# Designing a minibinder for UPF0215 protein DRP11_05315

The target is UPF0215 protein DRP11_05315.

Target sequence: MRPIKRVKNQIRIIGWDDGPFSKGSGEDVPVIGVVFRGGEFLDGVLRVDVKNDGMDATEKIAEAINRSRHKDQLRVIMLDGISYAGFNMVDIKLLSRETGLPVIPVTRKKVDFEKFRNALKKLPGFQKRWEAVENAGPLYHTSVQGKDIYFQTAGIERRTAERIIHISATRSSLPEPIRVAHLIASAVVRGESIGGA

Starting binder sequence: MTEIEKLIELVKIAMKNLKQYKKDVKEQKELFKKGEPLDPSVGVSGFESVEDFEQQEKDIQEVRNQLDRLLKRLES

In silico complex, binder last:
């Protein structure tokens, strides 16, 4: 993994988010990755499909990044939290190891870990899901445009991660790779549900 | 299908669906003005003002513009 010593305005970031989903048995949920130059230009879109409450999100995201034409240019992975398709948990230490890239989960809300732990206990594989939560480490805070943003890190120093968040938040308090991933993921799910697409 | 062709297809699907999504947000804005129940699947139930809907429409359109620029680059 190459350390990031200087954060350039057009640093290559891939941001990930899942779409809304209904709690149907066995349904796959689209998860969208978007490749940005900083917070300015969209260079690519990736899609994986992960199991609702499954255990395959880390592997599928890592595989998609490693196979993509963007791999050699990417410097950072951003995530909209670590919980995908319900409780299909992303292990950010494993994701960072498998891709060779630092990982920065970002959220607008402070996580209530006791409530989260109790929810995970209701599913098979609690220990592996909770291991992903523990591997995400402490929740750091920054303020972007007067709004609270919380983040975690794997493979990157806290201050460098904070700078990347601020550089990429060009149109709102949320980094553009996250905001755009969310909008595309929402659109993909809606199209599949409403139009029979 | 090549990786470039898969990307082009995904971008076209996203642009089409975002066009419909923007239209759906506009319809929910009109329901909001009337005080009518909103559709939870559109993801606007937490909106507190007409300006929130208009900002979402603008955000959706900007993403469509970015995708259009990407698509033109991929097809050239």
């Amino acid at each position: 993994m190459r350390p990031i010593k200087r954060v350039k305005n057009q640093i290559r970031i891939i941001g990930w988010d899942d779409g809304p989903f209904s709690k149907g048995s066995g349904e796959d949920v689209p998860v969208i990755g978007v490749v940005f130059r900083g917070g300015e230009f969209l260079d690519g879109v990736l899609r994986v499909d992960v199991k609702n409450d499954g255990m395959d999100a880390t592997e599928k995201i890592a595989e998609a990044i490693n196979r993509s034409r963007h791999k050699d240019q990417l410097r950072v992975i951003m995530l909209d939290g670590i919980s995908y398709a319900g409780f299909n948990m992303v292990d950010i230490k494993l994701l960072s190891r498998e891709t060779g890239l630092p990982v920065i989960p970002v959220t607008r809300k402070k996580v209530d870990f006791e409530k989260f732990r109790n929810a995970l206990k209701k599913l098979p594989g609690f220990q592996k899901r909770w291991e992903a939560v523990e591997n995400a480490g402490p929740l750091y805070h920054t303020s972007v445009q007067g709004k609270d943003i919380y983040f975690q890190t794997a493979g990157i120093e806290r201050r460098t991660a904070e700078r990347i968040i601020h550089i990429s938040a060009t149109r709102s308090s949320l980094p553009e790779p996250i905001r755009v991933a969310h909008l595309i993921a929402s659109a993909v799910v809606r199209g599949e549900s409403i139009g029979g697409a | 299908m090549t990786e470039i062709e898969k990307l082009i297809e995904l971008v076209k699907i996203a642009m089409k669906n975002l066009k419909q999504y923007k239209k759906d947000v506009k319809e929910q804005k009109e329901l909001f003005k009337k005080g009518e129940p909103l559709d939870p699947s559109v993801g606007v139930s937490g909106f507190e003002s007409v300006e929130d809907f208009e900002q979402q429409e603008k955000d959706i359109q900007e993403v469509r513009n970015q995708l259009d620029r990407l698509l033109k680059r991929l097809e050239s």

All structures and binding outcomes described here are computed predictions rather than measurements.

## 1. L7F, L18Y, Y21W and Q66E

Our model estimates that L7F, L18Y, Y21W and Q66E together greatly diminish binding. In the starting design, binder L7 rests on target V45, L18 on target A187, and Y21 on target S186 and R190. Binder Q66 hydrogen-bonds to the backbone of target E40 and L42.

The mutant cannot be placed reliably on the target, so its contacts are unknown. Three larger side chains may crowd the interface, and glutamate cannot donate hydrogen bonds as glutamine does, but no single mutation can be blamed. The starting design is kept.

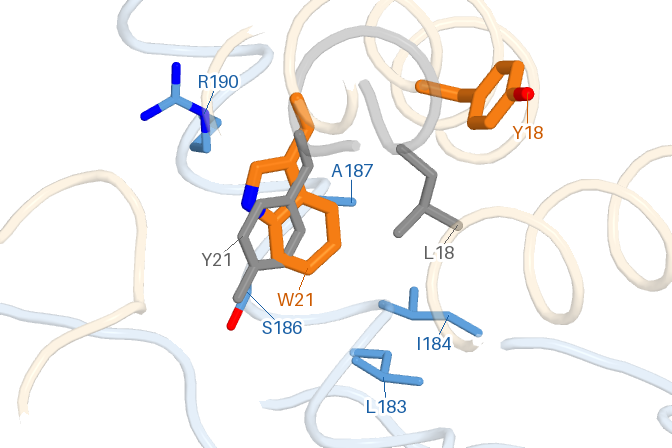
Y21W and L18Y near target L183, I184, S186, A187 and R190, with old side chains in gray, new ones in orange and target residues in blue. Each close-up shows one of several predicted models, with close polar atoms joined by dashes; the description keeps to bonds found in a majority of the models.

## 2. V11F, E62R, L70I and R73A

V11F, E62R, L70I and R73A render the binder much less potent in the prediction. Binder E62 forms a salt bridge with target R171. Arginine in its place pairs with target E176, but brings positive charge close to target R171 and R179. R73A removes a salt bridge to target D43, along with an unfavorable approach to target R37.

Binder F11 gains packing on target V45, while I70 lies against target L42 and D43 instead of D43 and G44. Binder Q66 also loses its hydrogen bond to target L42. Poorer charge matching is a plausible cause, though it is not tested alone. None of these mutations is kept.

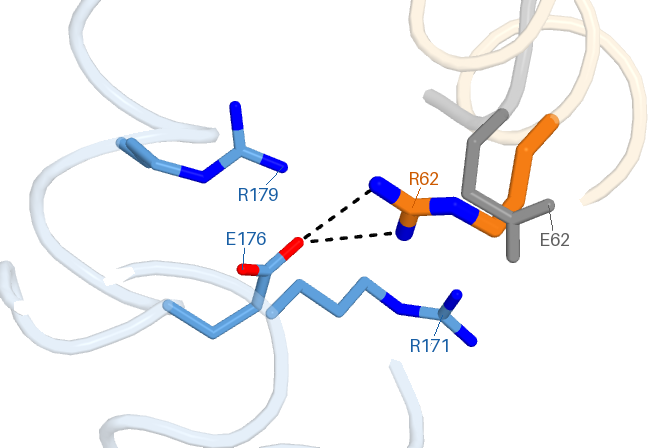
E62R beside target R171, E176 and R179.

## 3. S41T

Relative to the best design so far, S41T probably binds about the same. Binder S41 sits in the loop between the two helices and hydrogen-bonds to target R190 through its backbone. Threonine keeps that bond, as is reasonable for a contact that does not use the side chain. Serine stays.

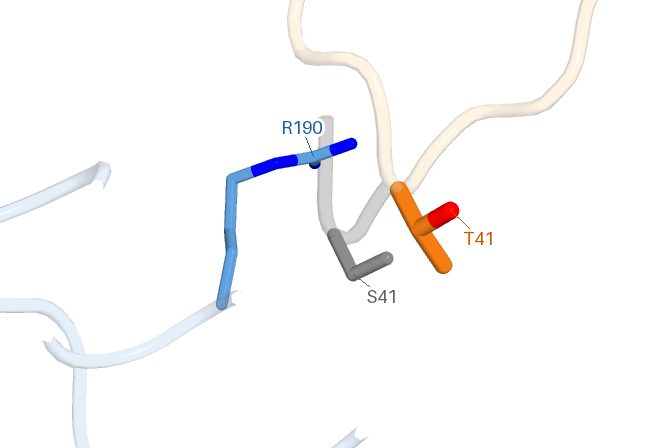
S41T beside target R190.

## 4. L7F, L10F, S41T and V42I

All told, the mutant with L7F, L10F, S41T and V42I is predicted to bind more weakly. On the binder's first helix, F7 adds target G44 to its contact with V45, and F10 adds target I194 to V45 and R47. In the loop, I42 settles against target R190, but T41 no longer hydrogen-bonds to it. Binder L70 loses contact with target G44.

Added bulk may shift the binder enough to offset the new packing. Because S41T alone keeps the loop's hydrogen bond, its loss here seems to involve the other mutations. The starting design remains the best so far.

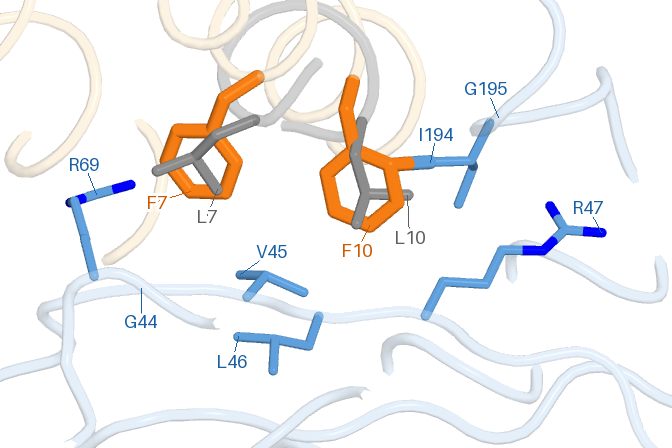
L10F and L7F near target G44, V45, L46, R47 and I194.

## 5. I4D, N17I, V63F and L74Y

The combination of I4D, N17I, V63F and L74Y is expected to weaken the complex severely. Binder I4 and L74 only graze target R69, whereas N17 hydrogen-bonds to the backbone of target A187 and V63 nestles against target V180, L183 and I184.

The model finds no dependable arrangement for this mutant. A phenyl ring may be too large for the space around binder position 63, but with four mutations and no new contacts to inspect, that is conjecture. The set is discarded.

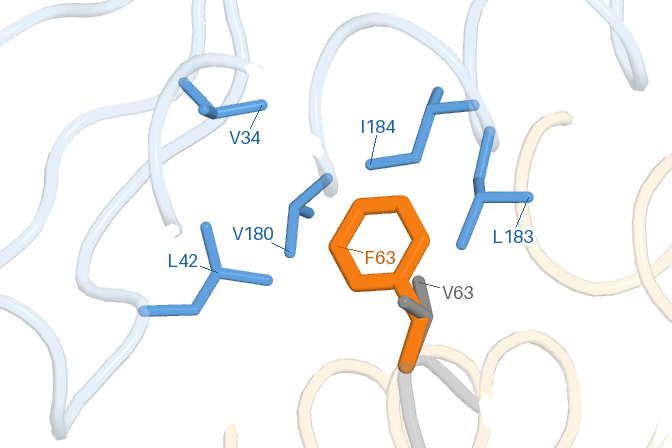
V63F laid onto the earlier design's pose, near target V34, L42, V180, L183 and I184.

## 6. L67F

For mutant L67F, predicted binding is diminished. Binder L67, on the second helix, lies against the hydrophobic target residues L42 and I184. Phenylalanine keeps both and also reaches target V45.

Elsewhere, binder D39 gains a salt bridge with target R190, but the hydrogen bonds from binder N17 to target A187 and from binder S41 to target R190 disappear. So does the contact of binder L70 with target G44. These scattered changes suggest that the ring fits only by displacing the binder. Leucine is retained.

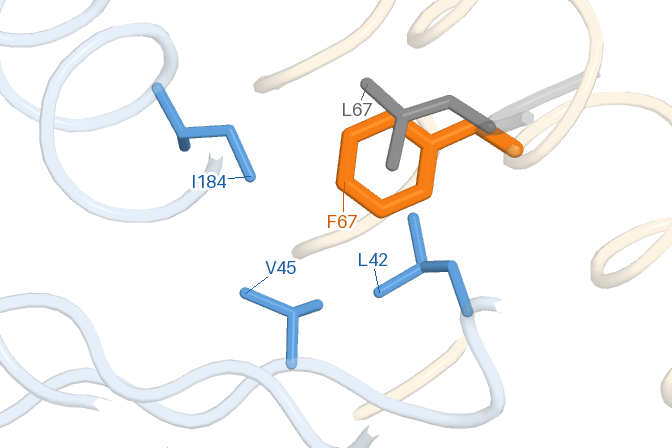
L67F beside target L42, V45 and I184.

## 7. V63A

Our model estimates that V63A boosts binding. Binder V63 contacts target V180, L183 and I184, while alanine touches only L183, so local packing does not explain the gain. Binder L10 also loses contact with target V45.

One helical turn from the mutation, however, binder D59 gains a salt bridge with target R171 and a backbone hydrogen bond to target R179. The smaller side chain may let the helix settle differently against these arginines. V63A is carried forward.

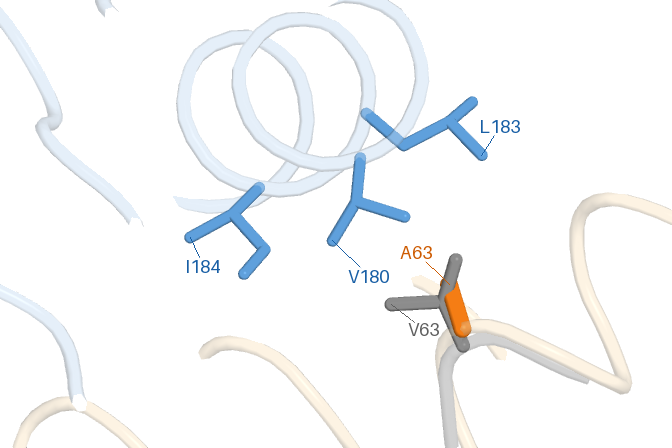
V63A beside target V180, L183 and I184.

## 8. Q66M

Q66M renders the binder less potent, according to the model. In the best design so far, binder Q66 lies against target F36, F41 and L42 and hydrogen-bonds to the backbone of target E40 and L42. Methionine keeps the packing on F36 and L42 but has no amide for those bonds.

Binder D59 also loses its two newly acquired interactions, while binder L10 and Y21 gain contact with target V45 and S186, respectively. The decline may reflect this wider rearrangement rather than the missing amide alone. Glutamine stays.

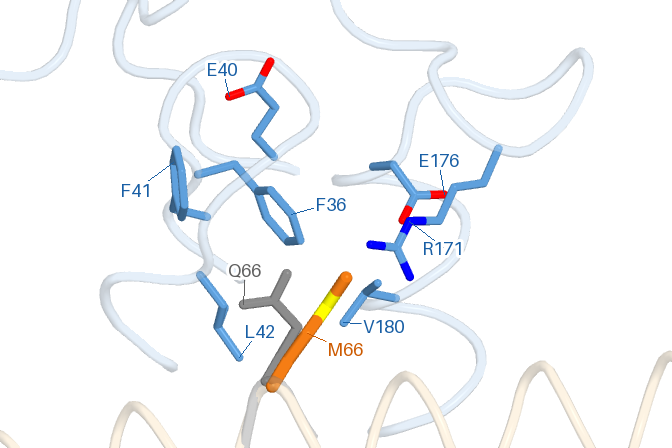
Q66M near target F36, E40, F41, L42 and E176.

## 9. N17L

Relative to the best design so far, N17L probably binds much better. Binder N17, on the first helix, touches target A187 and hydrogen-bonds to its backbone. Leucine gives up that bond and spreads across target A187, V188 and G191.

Along the same helix, binder L10 gains packing on target V45 and L46, and binder L18 on target I184, although the second helix sheds a few contacts. Reaching the nonpolar V188 and seating the first helix more fully seem to be worth more than the hydrogen bond. N17L joins V63A in the best design so far.

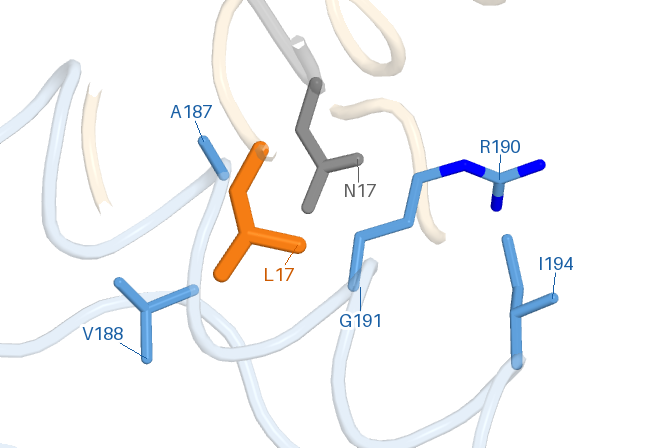
N17L beside target A187, V188 and G191.

## 10. L7E, I13L, Q56L and A63V

All told, the mutant with L7E, I13L, Q56L and A63V is predicted to bind more strongly. Binder L7 packs against target G44 and V45. Glutamate instead hydrogen-bonds to the V45 backbone and forms a salt bridge with target R69, suiting the polar groups available there.

The restored binder V63 contacts target V180 and I184, so alanine is not required at this position. Binder L13 and L56 make only glancing contacts. Elsewhere, binder V11 gains packing on target V45, and Q66 loses its hydrogen bond to target E40. The credit cannot be divided among the mutations, and all four are carried forward.

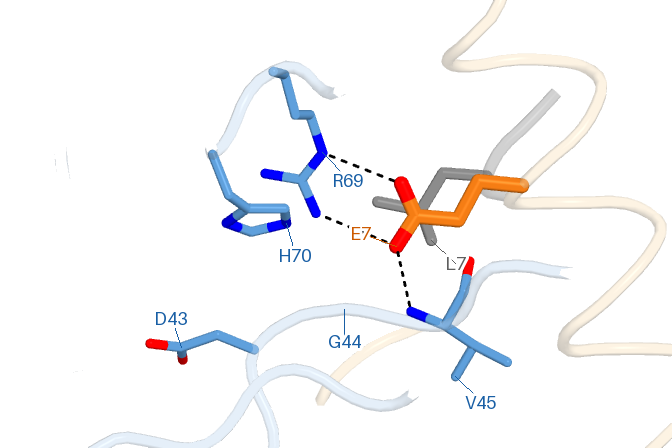
L7E near target G44, V45 and R69.

## 11. E7L, A14F, L17I and L70T

Together, E7L, A14F, L17I and L70T are expected to leave the strength of the complex about unchanged. Binder L7 trades the glutamate's polar interactions for packing on target G44 and V45. Binder A14 scarcely reaches target I184, whereas F14 contacts target I32, V45, I184 and V188.

Binder I17 keeps target A187 and V188 but loses G191. Binder T70 retains contact with target D43 and hydrogen-bonds to the backbone of target L42, giving up leucine's broader packing. Gains and losses may cancel, or each may be small. The set is not adopted.

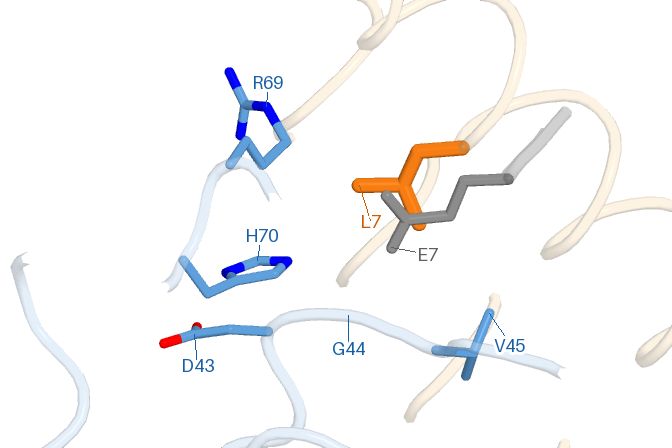
E7L near target G44, V45 and R69.

## 12. L17Q

For mutant L17Q, predicted binding is preserved. Glutamine still covers target A187 and V188, although the contact with target G191 is lost, as is that of binder L18 with target I184.

Position 17 therefore need not be strictly hydrophobic. Leucine, isoleucine and glutamine all reach V188, which the original asparagine does not, and that reach may be what matters. Leucine is retained.

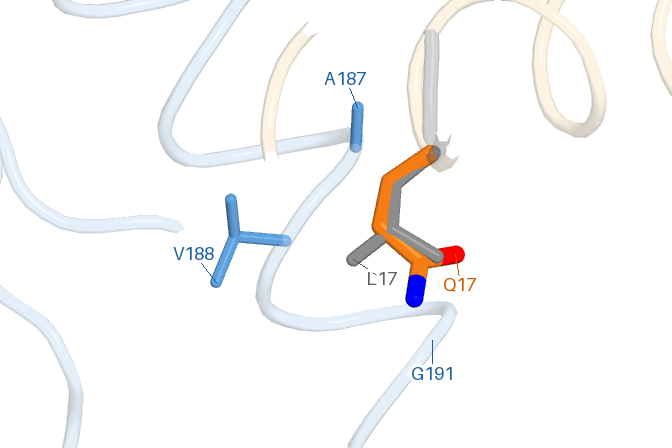
L17Q beside target A187, V188 and G191.

## 13. Q66A

Our model estimates that Q66A does not appreciably change binding. Alanine still touches target L42 but loses glutamine's hydrogen bond to its backbone. Binder E62 loses its packing on target R171 and its salt bridge with R179, while escaping the like charge of target E176.

The hydrogen bond at position 66 appears dispensable in this design, which cautions against blaming the Q66M result simply on the lost amide. The best design so far is unchanged.

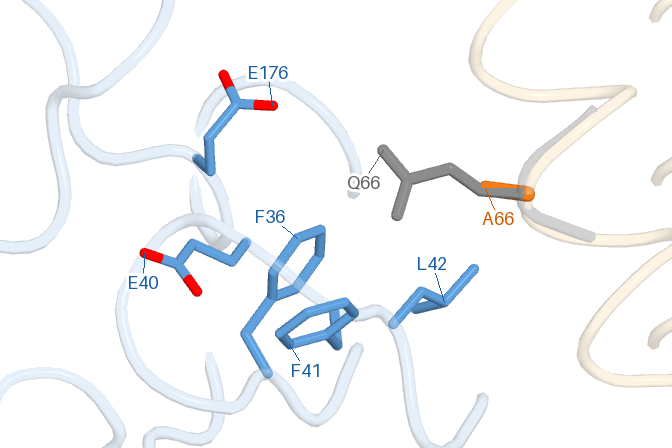
Q66A near target F36, E40, F41, L42 and E176.

## 14. L10F

L10F renders the binder neither more nor less potent in the prediction. Binder L10 rests on the target strand at V45, L46 and R47. Phenylalanine gives up L46 and extends to target I32, I184 and V188, while binder V63 gains contact with target L183.

The site evidently has room for a ring in this design, but the wider contact brings no clear predicted benefit. Leucine stays.

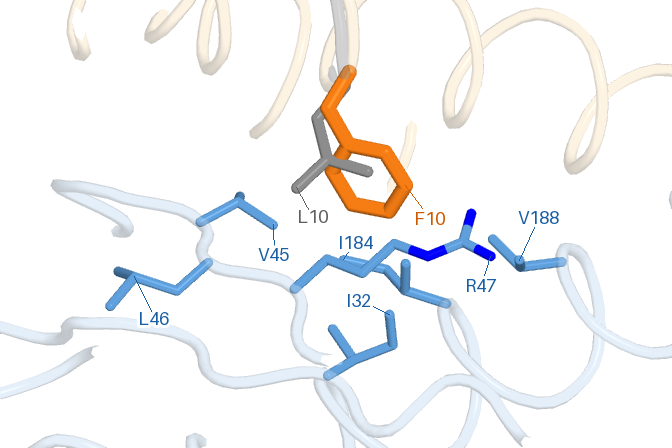
L10F among target I32, V45, L46, R47, I184 and V188.

## 15. E3A

Relative to the best design so far, E3A probably binds about the same. Binder E3, near the amino terminus, forms a salt bridge with target R67, and alanine makes no lasting contact. An ion pair at the end of a helix may contribute little because water competes for both charges. The mutation is not kept.

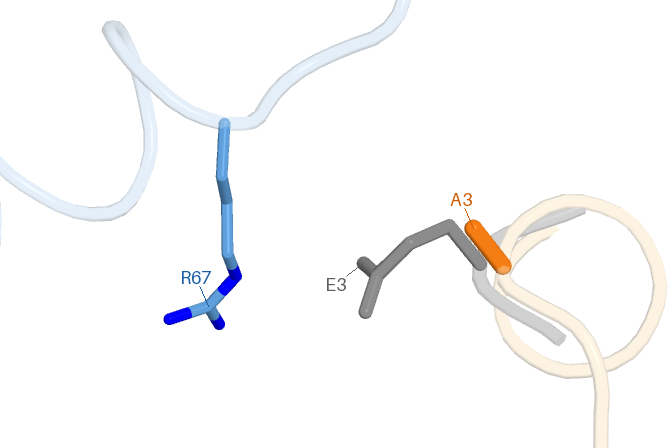
E3A beside target R67.

## 16. Q66H

All told, the Q66H mutant is predicted to bind much as before. Histidine keeps contact with target L42, adds target F36, and hydrogen-bonds to target E176 instead of the L42 backbone. Binder V63 gains contact with target L183, while binder L18 loses target I184 and binder D39 loses its salt bridge with target R190. These exchanges appear to balance, and glutamine is retained.

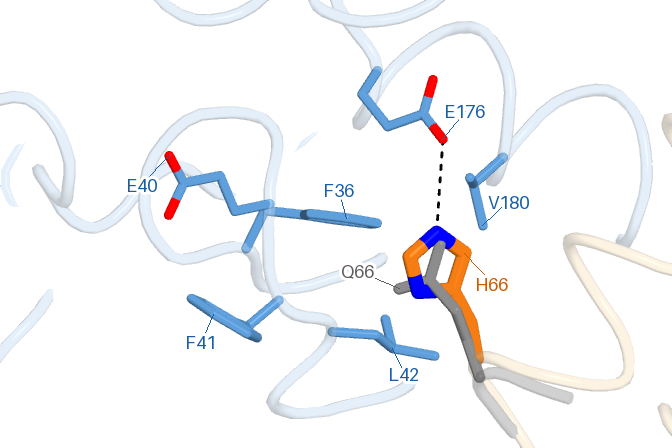
Q66H near target F36, L42, E176 and V180.

## The final design

The best design overall is mutant 10, which differs from the start by L7E, I13L, N17L and Q56L, with position 63 back at valine. It is predicted to bind far better than the starting design, and its interface is modelled with confidence.

Final binder sequence: MTEIEKEIELVKLAMKLLKQYKKDVKEQKELFKKGEPLDPSVGVSGFESVEDFEQLEKDIQEVRNQLDRLLKRLES

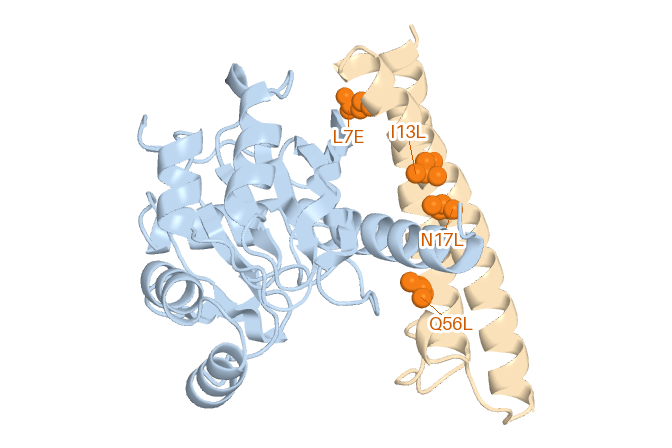
The final complex, with the target in pale blue, the binder in pale orange and side chains that differ from the start as orange spheres.

## What the target wants from a binder

The predictions favor mostly medium-sized nonpolar side chains over the target's L42–R47 strand and V180–G191 helix. Binder L10, V11, L17, L18 and Y21 supply this packing from the first helix, and V63, L67 and L70 from the second. The clearest preference is at position 17, for a side chain that reaches target V188. Leucine serves, and glutamine does about as well. Position 63 accommodates alanine or valine, depending on context.

Around this core, the favored design meets target arginines with acids: binder E7 pairs with R69, D24 and D39 with R190, and E62 with R171 and R179. Binder R73 pairs with target D43. The individual worth of these pairs is untested, and the one between binder E3 and target R67 appears dispensable. Binder position 66 accepts glutamine, alanine or histidine in the final design, although methionine fares worse in an earlier one.

The predictions argue against phenylalanine at binder position 67. Less certainly, they also disfavor positive charge at position 62 and several enlargements made at once. Phenylalanine is tolerated at position 10 and, in combination, at 14, but extra contacts alone do not ensure stronger predicted binding.